A glutamate sits on the face of a helix in the ribonuclease P protein component of Bifidobacterium adolescentis, offering its carboxylate to anything that can donate a hydrogen bond. That protein is our target, and the binder is a nanobody. All structures and binding changes here come from a computational model, not from experiment.

Target sequence: MERLKSHRDFVAVLKRRRRVSREDIVVHYLMHDDVVTGDTATVQGRRVGLAVSKAVGNAVTRNAVKRRFRVLARKYESLLPESCDIVLRAKPSAARADFLSLEQQMASCFEAVKRKTASRQ

Starting nanobody: QWQLVESGGGLVQAGGSLRLSCTASGFISSIGSAGWYRQTAGNEREWVAFIGSSGITIYADSVKGRFTISRDNAKNTVYLQMNSLKPEDTAVYYCAALRSDDEEGFHWGQGTPVTVSS

Folding the sequences together gives this model.
Amino acid sequence: MERLKSHRDFVAVLKRRRRVSREDIVVHYLMHDDVVTGDTATVQGRRVGLAVSKAVGNAVTRNAVKRRFRVLARKYESLLPESCDIVLRAKPSAARADFLSLEQQMASCFEAVKRKTASRQ
Amino acid sequence: QWQLVESGGGLVQAGGSLRLSCTASGFISSIGSAGWYRQTAGNEREWVAFIGSSGITIYADSVKGRFTISRDNAKNTVYLQMNSLKPEDTAVYYCAALRSDDEEGFHWGQGTPVTVSS
């Protein structure tokens, strides 16, 4: 799974306003075949961006949450549609969540994204 | 109205086994993803096991290797096979599940008590 690299790519996902939420995590998603124009329309594979704001904590805390999110997103990427962009947003409570709780939430979110996009034929 | 009903709890000696069941009632909906939680008096509910709609399973470290979560979609039922039970497994066990046609919020069962005697 590759990283989202530009502010434009982040904005494109967030402007789609499609998301799945659990206790500590929000997953925003954009299917590449839903995009009519621009660079995103030609992207293959899965790309992930992280959104961990100052509301989550200080820089040490935010970096710890980011590391956990990257590990979990890589572990469960196969549950996502094959060609999509996602933005993983940490709720402030994510700083206090244990790793196994975040793990099951990530897997549940990714499954839900796949189900929601599979019904769009 | 969609409801979850747990069963299979009871009293068992340490080292013993129990099988918990969670059946969804409701004519029009099946279980999407589901999990088992447990709670002792005065404490928050503790996550135990998860099963996804894809069949992926995830376990808390405290039960890994001893507990197995499974599902039977034809019966709209999720199971928790609990082996090698310890006194610290004593709790009220709750099933929680999402409906396959609704991604908002988990629905919870009423709970089934499990007591493991030493």

Numbering runs sequentially along each chain, not by an antibody scheme. The glutamate is target E111, hydrogen bonded to S53 and S54 in the binder's CDR2 loop. Binder W47, F50, I56 and I58 cover a helical surface formed by target Y76, L100, E103, Q104 and S108. In CDR3, the binder's own E103 forms a salt bridge with target R115. Each mutant is compared with the parent sequence, meaning the best design so far.

What happens with S33K + I58L, in CDR1 and CDR2?

Result: The mutant is a poorer predicted binder and is dropped. In the parent sequence, S33 grazes target S108 and E111, while I58 rests against target Y76 and E103. The mutant cannot be placed reliably on the target, so contacts cannot explain the loss or assign it to either mutation.

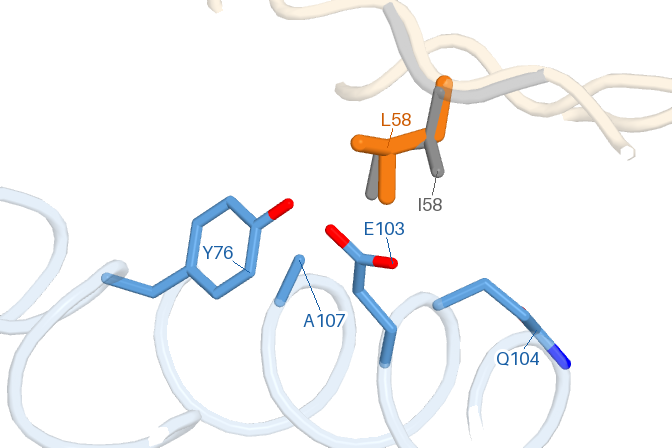
I58L is overlaid on the parent's pose, with the old side chain gray, the new one orange, and target Y76, E103, Q104 and A107 blue. The close-ups each come from a single predicted structure, whose polar contacts are dashed; some don't hold up in repeat predictions, and the text doesn't count them.

What does E103S do in the binder's CDR3?

Result: The modelled interaction gets much stronger, and this becomes the parent sequence. The glutamate's salt bridge to target R115 disappears, and the serine finds no steady partner. However, neighbouring binder D102 now pairs with target R22, R115 and K116. Removing one acid from a run of them may let another settle into this basic patch.

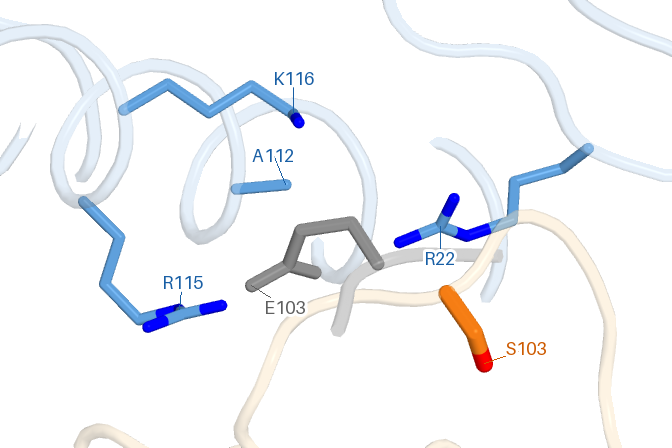
E103S is shown with target R22, A112, R115 and K116.

How does S54D fare in CDR2?

Result: It is predicted to be severely damaging, so serine stays. S54 lies against target E111 and hydrogen bonds to it, whereas the mutant has no dependable pose. Repulsion between neighbouring carboxylates is a plausible cause.

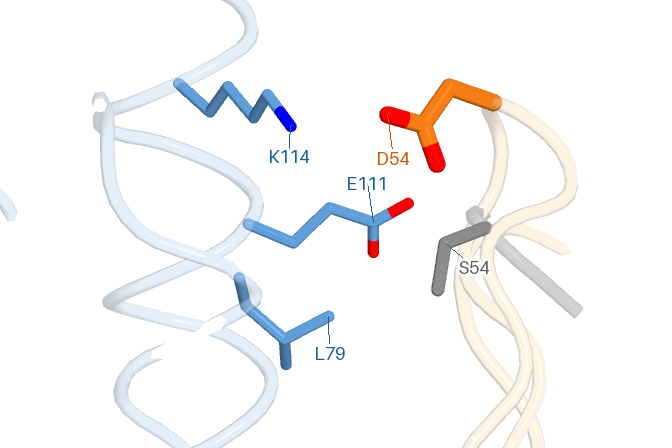
S54D is shown with target L79, E111 and K114.

What about S53T + Y59N, both in CDR2?

Result: The pair is predicted to destabilize the complex and is not kept. T53 retains the backbone hydrogen bond to target E111 and adds a hydrogen bond to R115, while N59 gives up the tyrosine's faint contact with target L100. Elsewhere, binder D102 loses its salt bridges to target R22 and R115, and binder S54 no longer packs against target E111. Those losses may outweigh the gain, but neither mutation can be singled out.

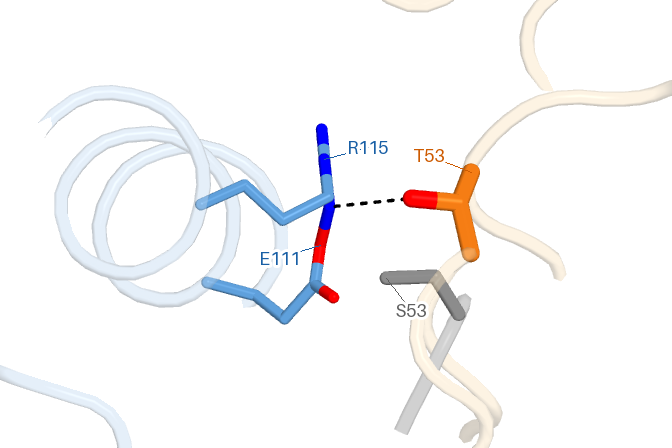
S53T appears beside target E111 and R115.

What follows from L98D + F106Y in CDR3?

Result: This is a far better predicted binder, and both mutations carry forward. L98 simply leaned on target R22, whereas D98 forms salt bridges with R22 and R115. F106 only skimmed target Q104, whereas Y106 lies against target R22 and hydrogen bonds to S108.

Binder S33 and S53 gain hydrogen bonds to target S108 and E111 respectively, and binder F50 reaches target A107. Meanwhile, binder D102 releases target R22, and binder S54 and I58 shed some packing. A carboxylate and a hydroxyl seem well suited to this polar surface, though this mutant cannot separate their contributions.

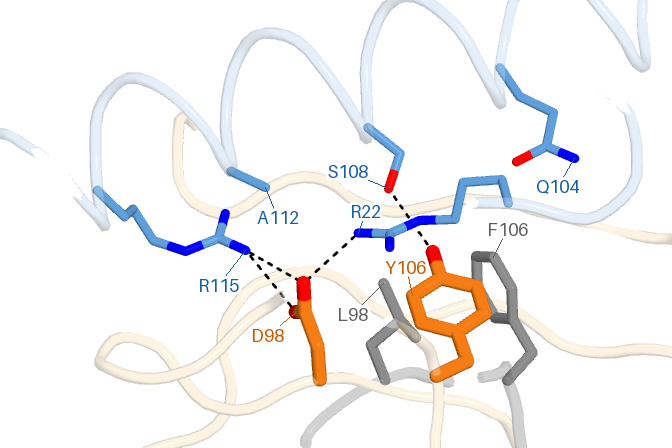
L98D + F106Y is shown among target R22, Q104, S108, A112 and R115.

How does CDR3 respond to G105H?

Result: The mutation is predicted to be advantageous and joins the parent sequence. Like the glycine, histidine only brushes target S21 and R22, so its own contacts do not explain the gain. Binder S103 does acquire a backbone hydrogen bond to target R22. Perhaps replacing a flexible glycine steadies the loop.

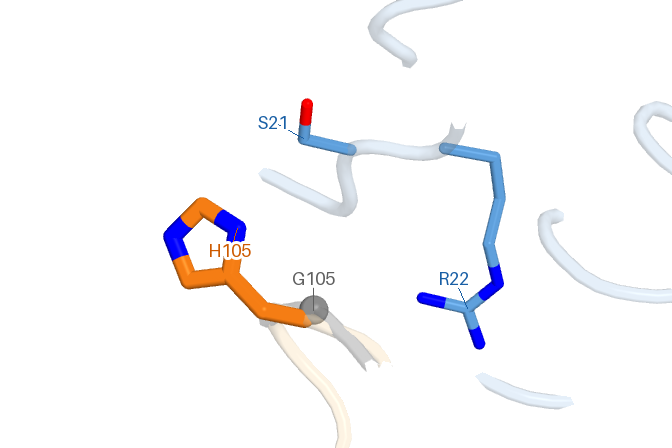
G105H appears with target S21 and R22.

What is the effect of I56Y in CDR2?

Result: The modelled interaction gets weaker, and isoleucine is retained. I56 nestles against target Y76 and L79, while the tyrosine meets A107 instead. Binder S53 loses its hydrogen bond to target R115, and binder S54 its backbone bond to target E111. The larger ring may fit the hydrophobic patch poorly and disturb the loop.

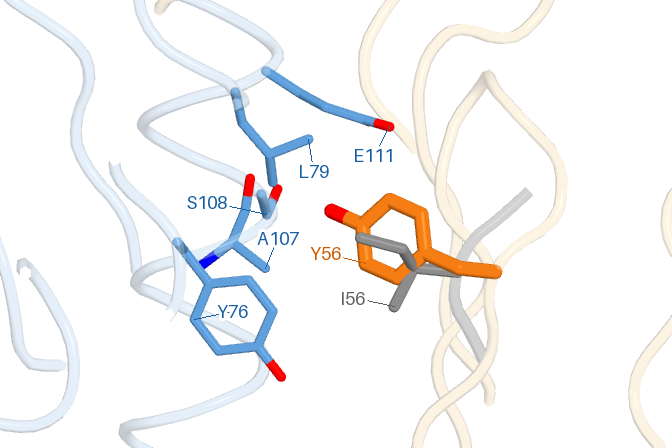
I56Y is shown with target Y76, L79, A107, S108 and E111.

What if D98L restores the original CDR3 leucine?

Result: The reversion is predicted to destabilize the complex greatly, so D98 stays. Salt bridges to target R22 and R115 give way to marginal contact with R22 and S108. Binder W47, F50 and S53 also lose contacts along the target helix. Because binder Y106 is still present, this mutant isolates the aspartate and suggests that pairing with the arginines is a major contribution.

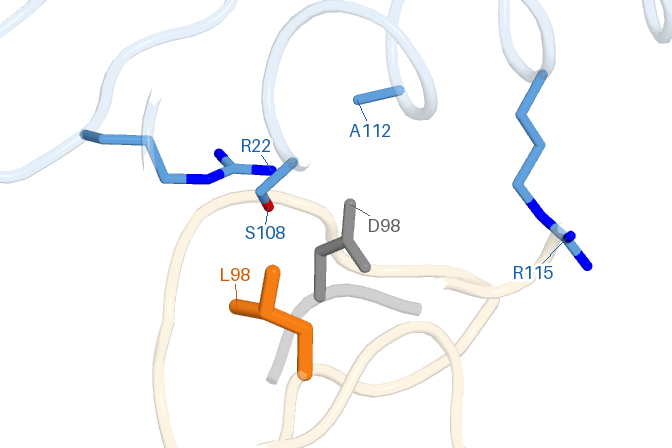
D98L is shown with target R22, S108, A112 and R115.

How does I58F play out in CDR2?

Result: It makes a poorer predicted binder and is set aside. Phenylalanine keeps the isoleucine's contacts with target E103 and Q104 and adds Y76 and A107. But binder F50 comes off target A107, binder I56 off target L79, and binder S103 off target K116. The ring appears to win its packing at the expense of other residues.

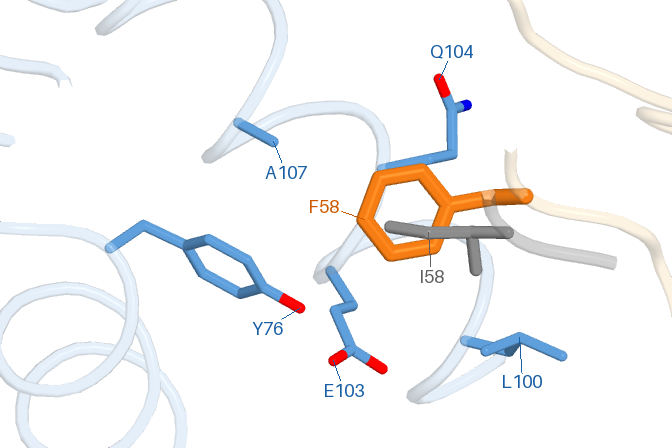
I58F appears among target Y76, L100, E103, Q104 and A107.

And I56L, in the same loop?

Result: It is predicted to be tolerated, with too little change to replace the parent sequence. Leucine keeps the contact with target Y76 but not L79. Taken with the tyrosine mutant, this suggests that a medium aliphatic side chain suits the position, whatever its branching.

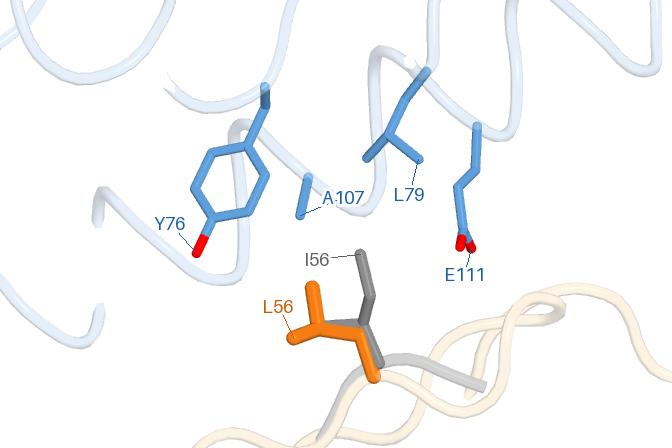
I56L is shown with target Y76, L79, A107 and E111.

What comes of H105K in CDR3?

Result: The modelled interaction is about as strong as before, and histidine stays. Both side chains make only glancing contact with target S21 and R22. This fits the idea that leaving glycine behind matters more here than any specific side-chain interaction.

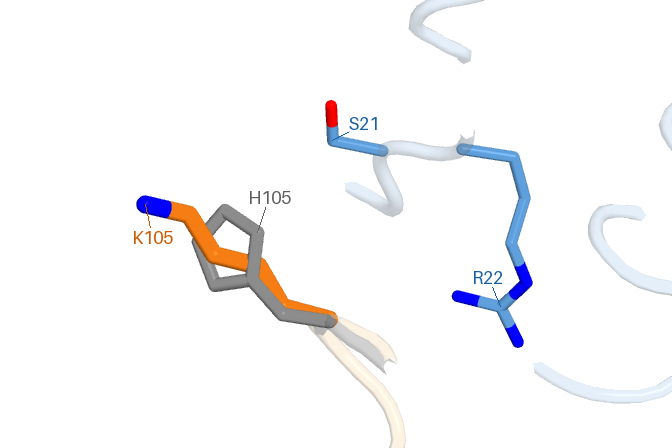
H105K appears beside target S21 and R22.

What does S53G do in CDR2?

Result: Predicted binding hardly changes, and the parent sequence stands. Glycine loses the serine's side-chain hydrogen bonds to target E111 and R115 but keeps the backbone bond to E111. The hydroxyl seems dispensable, perhaps because water can satisfy these charged partners just as well.

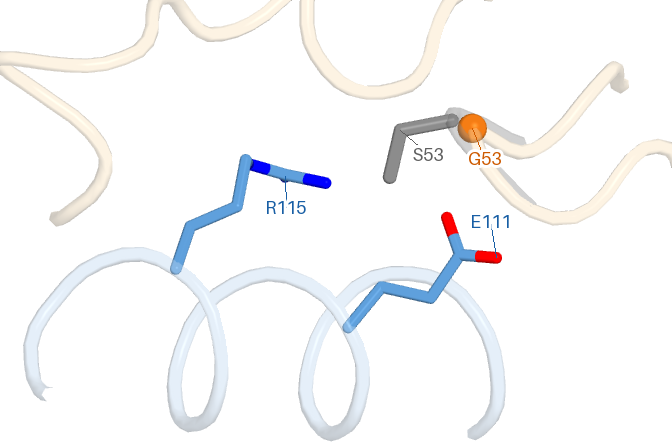
S53G is shown with target E111 and R115.

How does S54D behave in the current parent sequence?

Result: Once again the mutant is a far poorer predicted binder and is discarded. This time there is a pose to inspect. Where serine hydrogen bonded to target E111, aspartate puts a negative charge close to it, supporting the repulsion explanation. Binder F50 also loses contact with target A107.

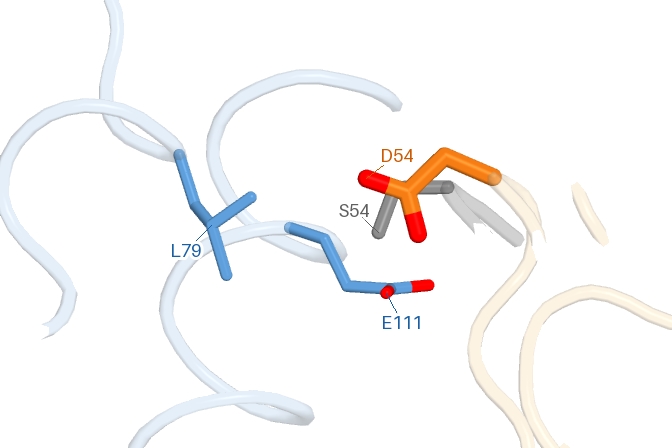
S54D appears with target L79 and E111.

What about the opposite charge, S54K?

Result: Lysine is predicted to be tolerated, without enough benefit to be adopted. It merely skims target E111, the serine's hydrogen bonds are gone, and binder I56 slips off target Y76. Either those bonds contribute little or the positive charge offsets their loss. In both cases, the aspartate's predicted penalty looks mainly like a matter of charge.

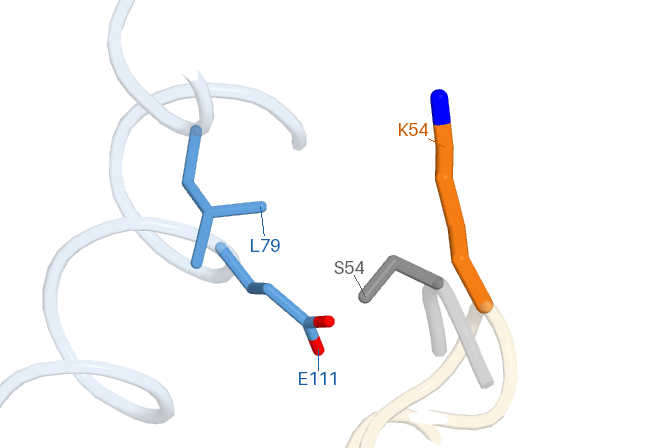
S54K is shown with target L79 and E111.

How does F50S fare at the start of CDR2?

Result: It is predicted to be damaging, and phenylalanine remains. The ring spans target Q104, A107 and S108, whereas serine reaches only Q104, to which it hydrogen bonds. Binder S33 switches from target S108 to E111. Binder S53 loses a hydrogen bond to target E111 while settling against R115, and binder I56 leaves target Y76. A small polar group apparently cannot replace broad packing across the helix.

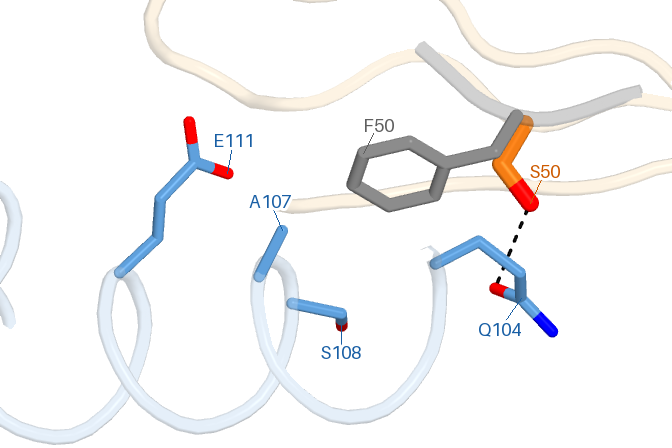
F50S appears with target Q104, A107, S108 and E111.

What happens with G32E + E104I, in CDR1 and CDR3?

Result: The modelled interaction weakens, so neither mutation is kept. E32 forms a salt bridge with target R115, which the glycine scarcely reached. I104 preserves the backbone-to-backbone hydrogen bond with target S21 but loses the glutamate's packing and salt bridge with target R19. Binder F50 and S103 also lose packing against target A107 and A112 respectively. The new charge pair may not repay the old one, though the mutations are not tested separately.

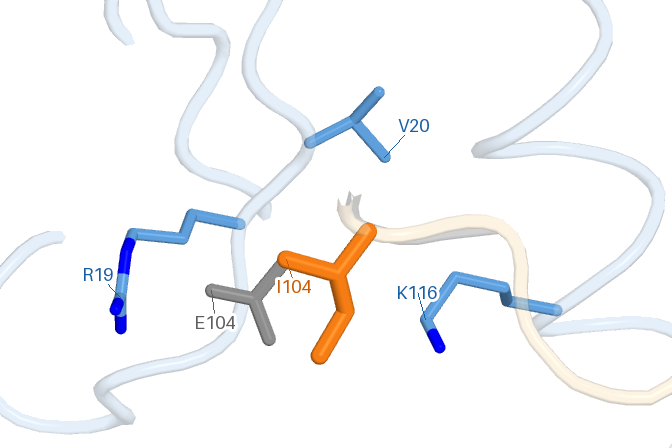
E104I is shown with target R19, V20 and K116.

The best design overall carries L98D + E103S + G105H + F106Y. It is a far better predicted binder than the starting nanobody, and its interface is modelled with confidence.

Final sequence: QWQLVESGGGLVQAGGSLRLSCTASGFISSIGSAGWYRQTAGNEREWVAFIGSSGITIYADSVKGRFTISRDNAKNTVYLQMNSLKPEDTAVYYCAADRSDDSEHYHWGQGTPVTVSS

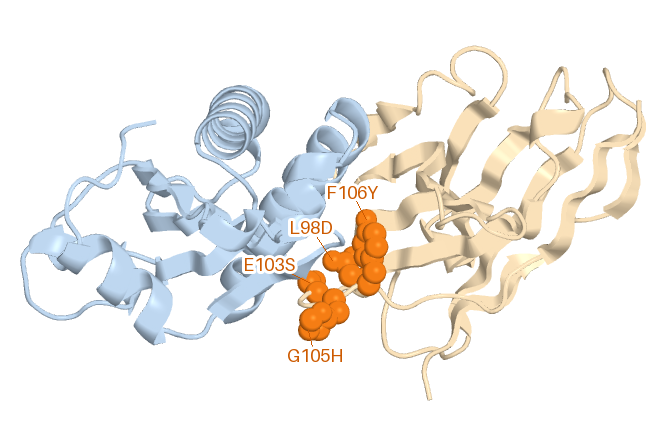
The final complex shows the target in pale blue and the binder in pale orange, with side chains that differ from the start as orange spheres.

So what does this target want? In CDR3, the predictions favor an aspartate at binder position 98, paired with target R22 and R115. Placement of charge matters, since serine does much better than glutamate at binder position 103. Histidine or lysine is preferred to glycine at 105. Binder Y106 contacts target R22 and S108, and binder E104 pairs with target R19, although neither contribution is isolated.

Against the helices, the predictions favor an aromatic ring at binder position 50, isoleucine or leucine at 56, and isoleucine over phenylalanine at 58. The binder's framework adds W47 against target L100, S101 and Q104, and Y37 against target E23, both untested by mutation. Near target E111 there is some freedom, with binder position 53 accepting glycine and 54 accepting lysine. The changes to avoid are bulky rings at 56 or 58, shrinking 50 to serine and, above all, swapping the acid at 98 for leucine or placing an acid at 54.